Side-chain swaps in a minibinder against a Bacillales ABM domain-containing protein

The starting design is a 92-residue helical minibinder that rests its first two helices against an ABM domain-containing protein from Bacillales, or possibly one domain of it.

Target: MSQFSLFGKFTVEEENRDLLADILLEAAESMKEQEACEVYIVSVSESEADAVYVYETWRDEEAHQASLSLEVTQKLISRAKPIITGMERIQSLKTLGGKGV

Starting design: SEEEEASLERLAFYLWSFLEVSARVREAGRDYERHGGSPRVAELLRRLEELKEEFFRAWREDDDEELERLVEALAAAAEELRRAVEEERRRQ

Computed backbone of the complex, before any changes:
Amino acid sequence: MSQFSLFGKFTVEEENRDLLADILLEAAESMKEQEACEVYIVSVSESEADAVYVYETWRDEEAHQASLSLEVTQKLISRAKPIITGMERIQSLKTLGGKGV
Amino acid sequence: SEEEEASLERLAFYLWSFLEVSARVREAGRDYERHGGSPRVAELLRRLEELKEEFFRAWREDDDEELERLVEALAAAAEELRRAVEEERRRQ
């Protein structure tokens, strides 16, 4: 049974990258209560001072769509909105399995 | 509050709609770069980049009227780009 994964990128002014990463890590902690969310990983690259990456895996695409109405998503939006300069969905993926899923 | 929750939910759905359209634009842009292009396709890509910048400004400012307009404009421009790329491929 395959899962739905997303790899995305947020951009901010450089002075706000650590703040955005903290906001996303708090969202990741809250996702532990979301059984439909299997993976929620926040990463940065030393070569990109203005970007934070998120890799998510959901039970299916419908579960991710439903997540847009969740309180954790609303809180994330509220806190990130003032500092986000851009966002990009790098790839959506059909996850076939693997360690950690 | 219910009003704040509704506003944040709308912003999330606007953002997701934007990400869907942007992914389609990026795919069309990669196809265009491989095969070269026309002034029409180049202009559409420039317009789409301008609309994307306006979207994030409006999104940060919570400008619901502008967000609604921009999502519709982005979707229309992305569809126009898709058609333009298809037409150019068929002429080859």

Along binder helix 1, L8, E9, L11 and F13 meet the target's helical residues from L68 to K81, while L15, L19 and R26 follow its strand from M87 to I90. Binder W16 spans both regions. From helix 2, F56, W59 and R60 reach the target between I77 and M87. All structures and outcomes here are computed predictions, and real binding may differ.

Step 1. W16N is predicted to strengthen binding and becomes the current lead. The tryptophan lies against target L6, H64, L68 and R89, whereas asparagine keeps the L68 contact and forms a hydrogen bond to R89. A compact polar partner for that arginine seems to be worth more than the ring's broad coverage.

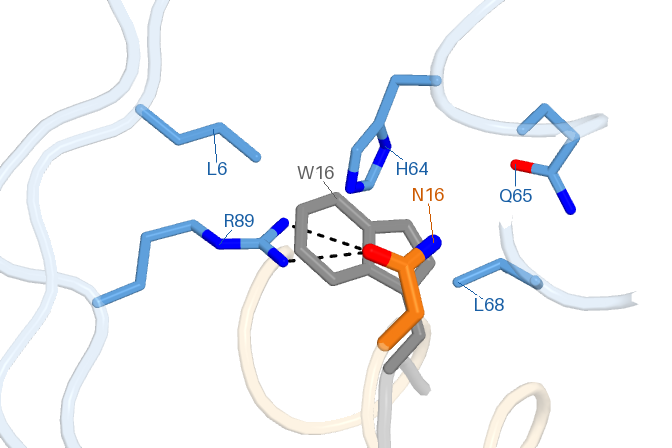
W16N beside target H64, L68 and R89, with the old side chain gray, the new one orange and target residues blue. Dashes in these pictures mark polar contacts in a single prediction; only those that persist from model to model count as bonds in the text.

Step 2. With L11E/N16Y/E20D, all in helix 1, predicted affinity falls sharply. Glutamate gives up the leucine's packing against target I77 and K81, and tyrosine hydrogen-bonds to target E61 instead of R89. Binder D20 finds no lasting partner. The lost contacts probably outweigh any relief of repulsion between binder E20 and target E61.

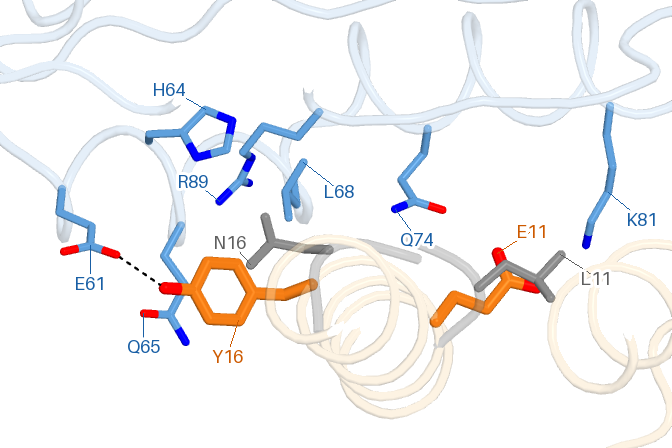
N16Y and L11E with target E61, L68, K81 and R89.

Step 3. E9I leaves predicted binding essentially unchanged and is not kept. This helix 1 position loses its hydrogen bond to target S69, but isoleucine rests against both S69 and Q74, apparently an even trade.

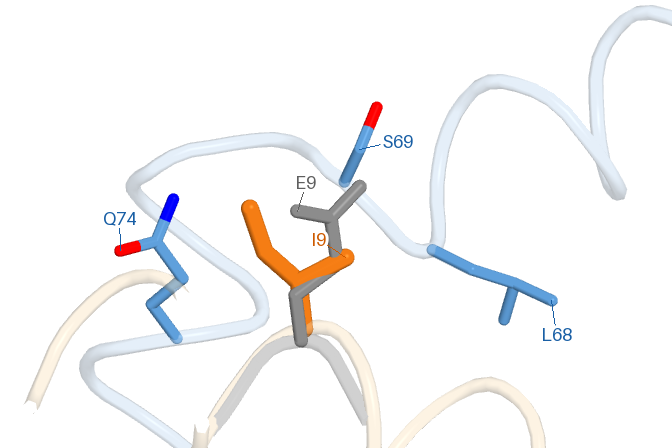
E9I with target L68, S69 and Q74.

Step 4. After E5D/L11I/A12R, the modelled interaction gets much weaker. The variant cannot be placed reliably, so only the earlier helix 1 contacts offer clues. Binder E5 grazes target Q74, L11 leans on target I77 and K81, and A12 sits close to target L68, T73 and I77. Arginine may not fit the alanine's space, although it is not tested alone.

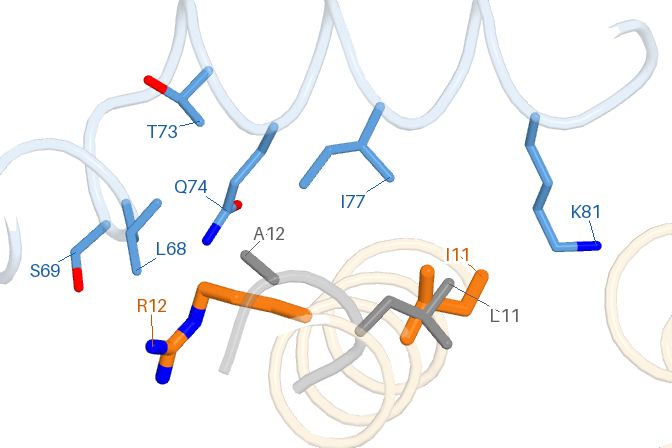
A12R and L11I with target L68, T73, I77 and K81.

Step 5. L11V/L15W/W59D greatly reduces predicted binding and leaves the binder's placement uncertain. In the current lead, L11 and the helix 2 residue W59 together cover target I77 and K81, while L15 meets target M87. Stripping that nonpolar cover, crowding the methionine, or both could be responsible.

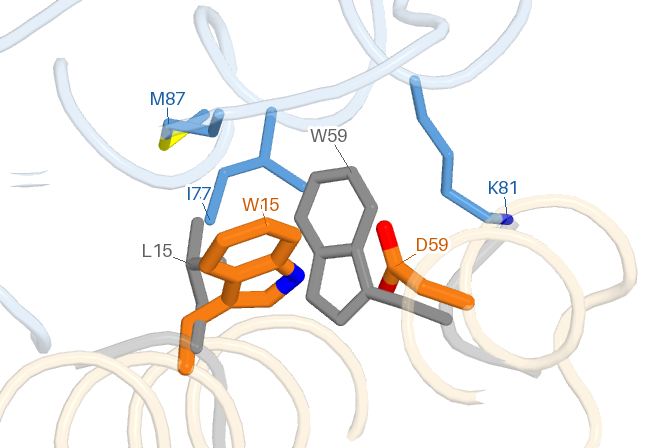
W59D and L15W with target I77, K81 and M87, the variant laid onto the earlier design's pose.

Step 6. L11F is predicted to weaken binding. Leucine fits against target I77 and K81, but phenylalanine only brushes K81, and binder L8 and W59 also lose touch with target I77. Both side chains are hydrophobic, so shape seems to matter here: the rigid ring may disturb its neighbours' fit.

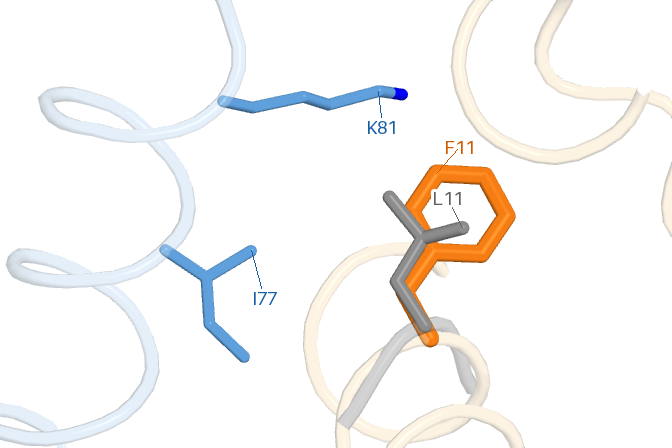
L11F with target I77 and K81.

Step 7. E5N/L8I/N16L brings a large fall in predicted affinity. Binder position 5 still only skims target Q74, while I8 retains target Q74 and S78 but misses I77. Binder L16 touches target Q65 and L68, yet its side chain cannot hydrogen-bond to R89. Either loss may contribute, as may the separation of binder F13 from target L68.

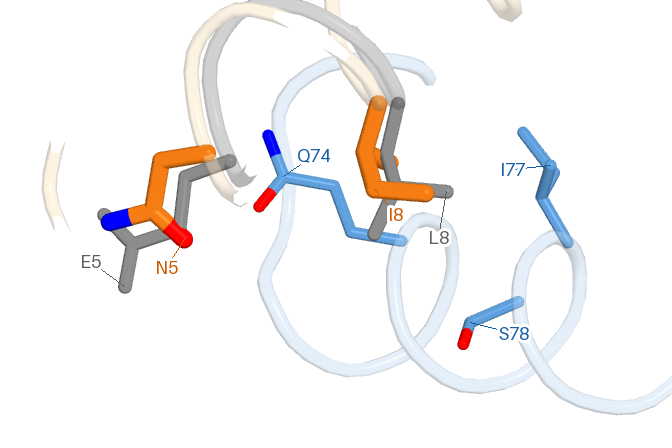
L8I and E5N with target Q74, I77 and S78.

Step 8. With E5P/L15A/F56M, predicted affinity rises, and all three swaps join W16N in the current lead. Binder P5 has no stable contact. A15 in helix 1 and M56 in helix 2 both stay on target M87, which binder F18 now reaches too, and the backbone of W59 gains a hydrogen bond to target K81. Less bulk around M87 may let the helices settle better, but no single swap can be credited.

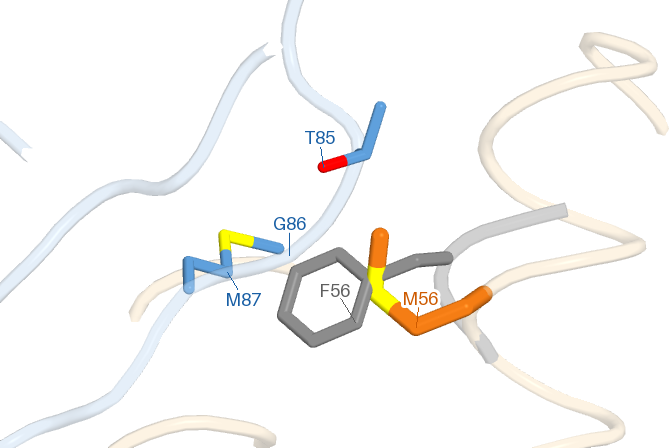
F56M with target T85, G86 and M87.

Step 9. A23T/F55M/R60W makes the modelled interaction far weaker, with no dependable arrangement of the complex. Beforehand, A23 in helix 1 sits against target R89, while F55 and R60 in helix 2 lightly touch target M87 and K81/I84, respectively. Added bulk at binder position 23 or 60 could interfere, but the contacts do not settle the cause.

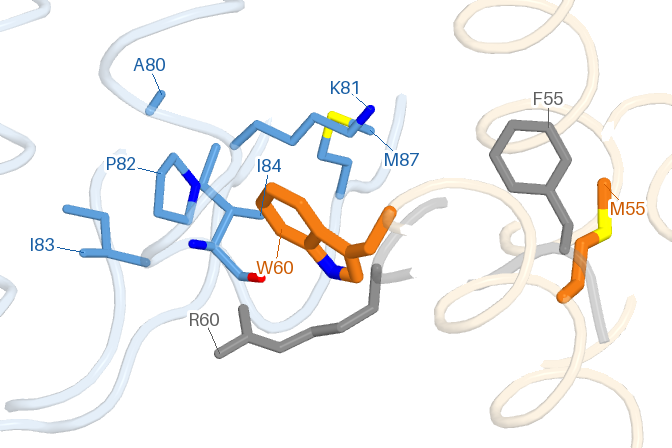
R60W and F55M with target K81, I84 and M87.

Step 10. For E9L/A23E/W59Q, predicted binding is severely reduced, and the new contacts cannot be assigned. The swaps remove the glutamate that bonds to target S69, enlarge the alanine beside target R89, and replace the ring covering target I77, K81 and M87. Losing the tryptophan is a plausible cause, although here, as in step 5, other swaps accompany it.

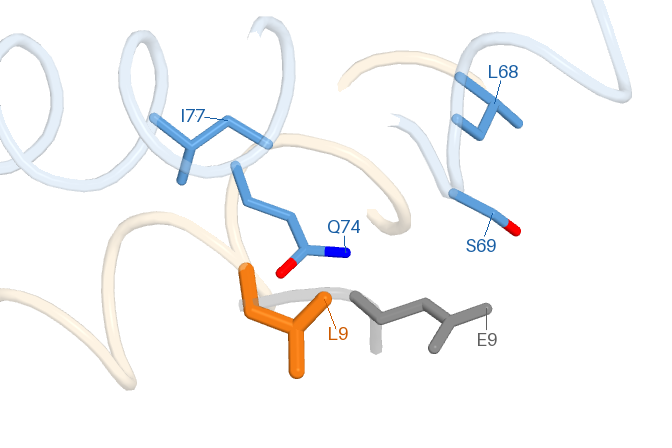
E9L with target S69 and Q74, the variant laid onto the earlier design's pose.

Step 11. E9I/F13K/S22T improves predicted binding, and this helix 1 trio is carried forward. Binder I9 meets target S69 and Q74, and K13 preserves the phenylalanine's contact with target L68. Where serine has no steady partner, T22 nestles against target E88 and hydrogen-bonds to the backbone of R89. Threonine's methyl and hydroxyl groups may suit this strand, though its contribution is not isolated.

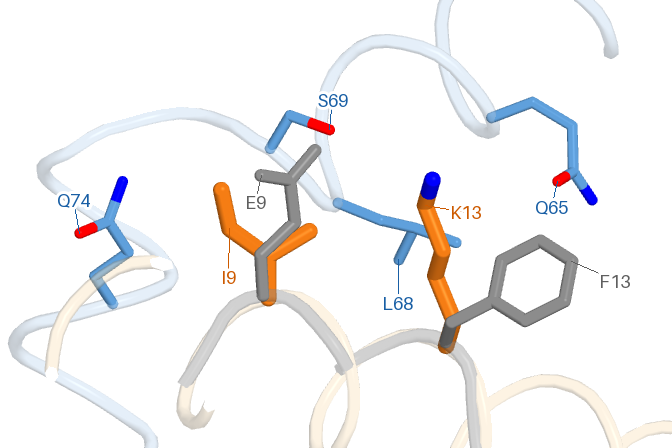
E9I and F13K with target L68, S69 and Q74.

Step 12. L8R/K13R/F55I is predicted to weaken binding considerably. Of the leucine's target partners Q74, I77 and S78, R8 keeps only Q74, and binder A12 also comes away from I77. Binder R13 adds a hydrogen bond to target S69, while position 55 loses its faint contact with target M87. The new bond probably cannot make up for the reduced packing.

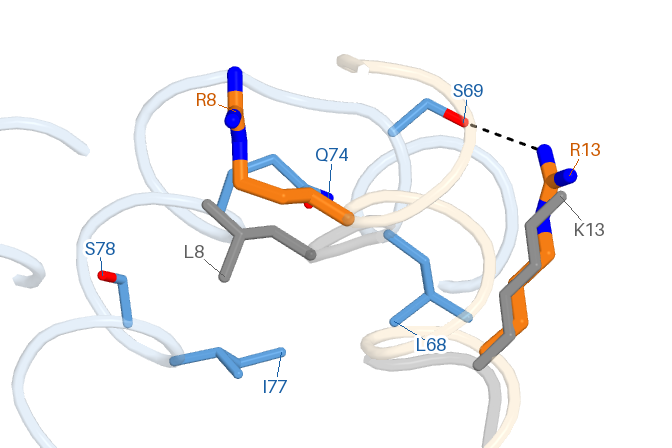
L8R and K13R with target S69, Q74, I77 and S78.

Step 13. With A23G, the modelled interaction gets weaker. Lacking alanine's methyl group, this position hardly reaches target R89, and neighbouring binder T22 loses its hold on the strand. Glycine's flexibility may also loosen this part of helix 1.

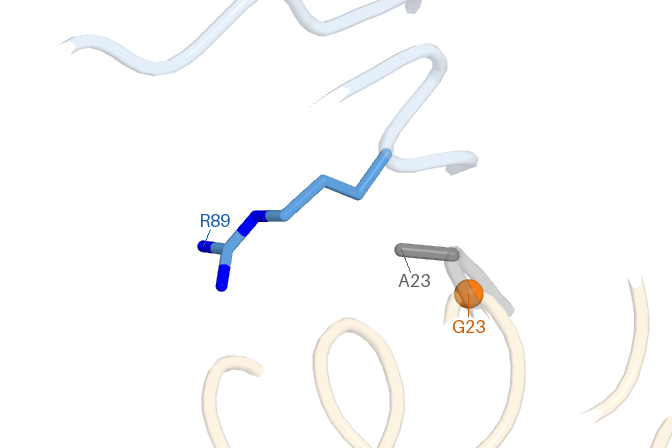
A23G with target R89.

Step 14. After L19M, predicted affinity stays about level, so the current lead keeps leucine. Methionine maintains the contacts from helix 1 to target M87, E88 and R89 and extends to target F10. Either nonpolar chain seems adequate, with no evident benefit from the extra reach.

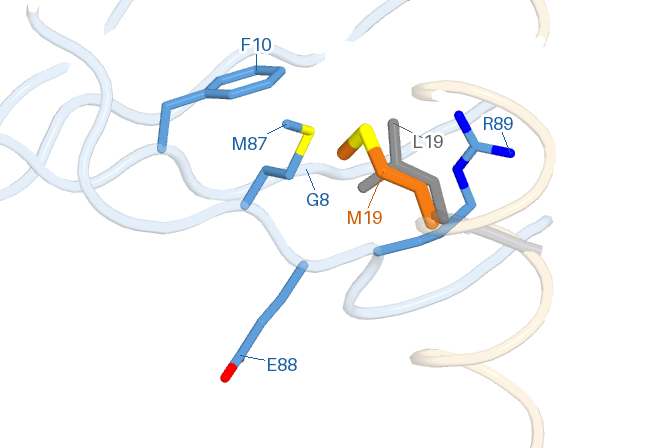
L19M with target F10, M87, E88 and R89.

Step 15. With I9Q/R60H/D62I, predicted affinity falls steeply, and the binder shifts on the target. None of the new residues makes a lasting contact. Gone are the packing of I9 against target S69 and Q74, the hydrogen bonds from R60 to the target backbone at K81, P82 and I84, and the light touch of loop residue D62 on target K81. Together these may help hold the binder in position.

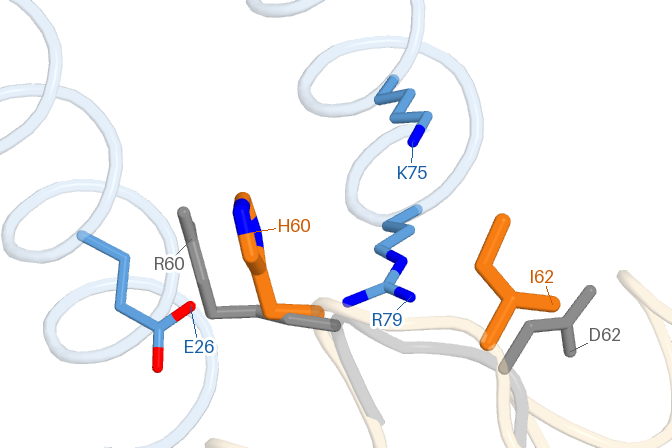
R60H and D62I with target E26, K75 and R79, the old binder laid onto the new pose.

Step 16. R83A makes little difference to predicted binding and is not adopted. Neither side chain at this position in binder helix 3 steadily engages the target, which probably explains the tolerance.

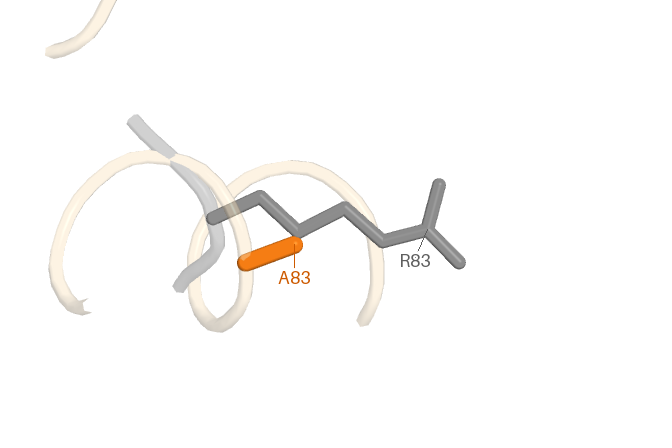
R83A, with no target residue near enough to be drawn.

The best design overall comes from step 11 and carries E5P/E9I/F13K/L15A/N16 in helix 1, the asparagine arising from W16N, along with S22T and F56M. Its interface is modelled with confidence, and its predicted binding is far stronger than that of the starting design.

Final design: SEEEPASLIRLAKYANSFLEVTARVREAGRDYERHGGSPRVAELLRRLEELKEEFMRAWREDDDEELERLVEALAAAAEELRRAVEEERRRQ

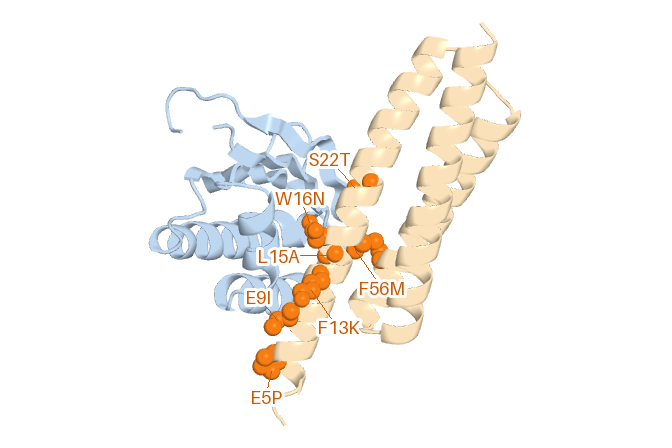
The final complex, with the target pale blue, the binder pale orange and side chains that differ from the start as orange spheres.

The predictions favor nonpolar cover over target I77, K81 and M87, bordered by polar contacts. Around I77 and K81, the binder supplies leucines at 8 and 11, alanine at 12 and tryptophan at 59. Target M87 is met by binder A15, F18, M56 and either leucine or methionine at 19. Further along the strand, the favored binder has asparagine at 16 and threonine at 22 hydrogen-bonding to target R89, alanine at 23 resting against it, and R26 in a salt bridge with target E88. Binder R60 ties into the target backbone from K81 to I84, and position 9 accepts glutamate or isoleucine.

Single swaps argue against phenylalanine at binder position 11, tryptophan at 16 and glycine at 23. Combined swaps suggest, less directly, avoiding charge at 8, 11 and 12, larger residues at 23, and the loss of W59 or R60.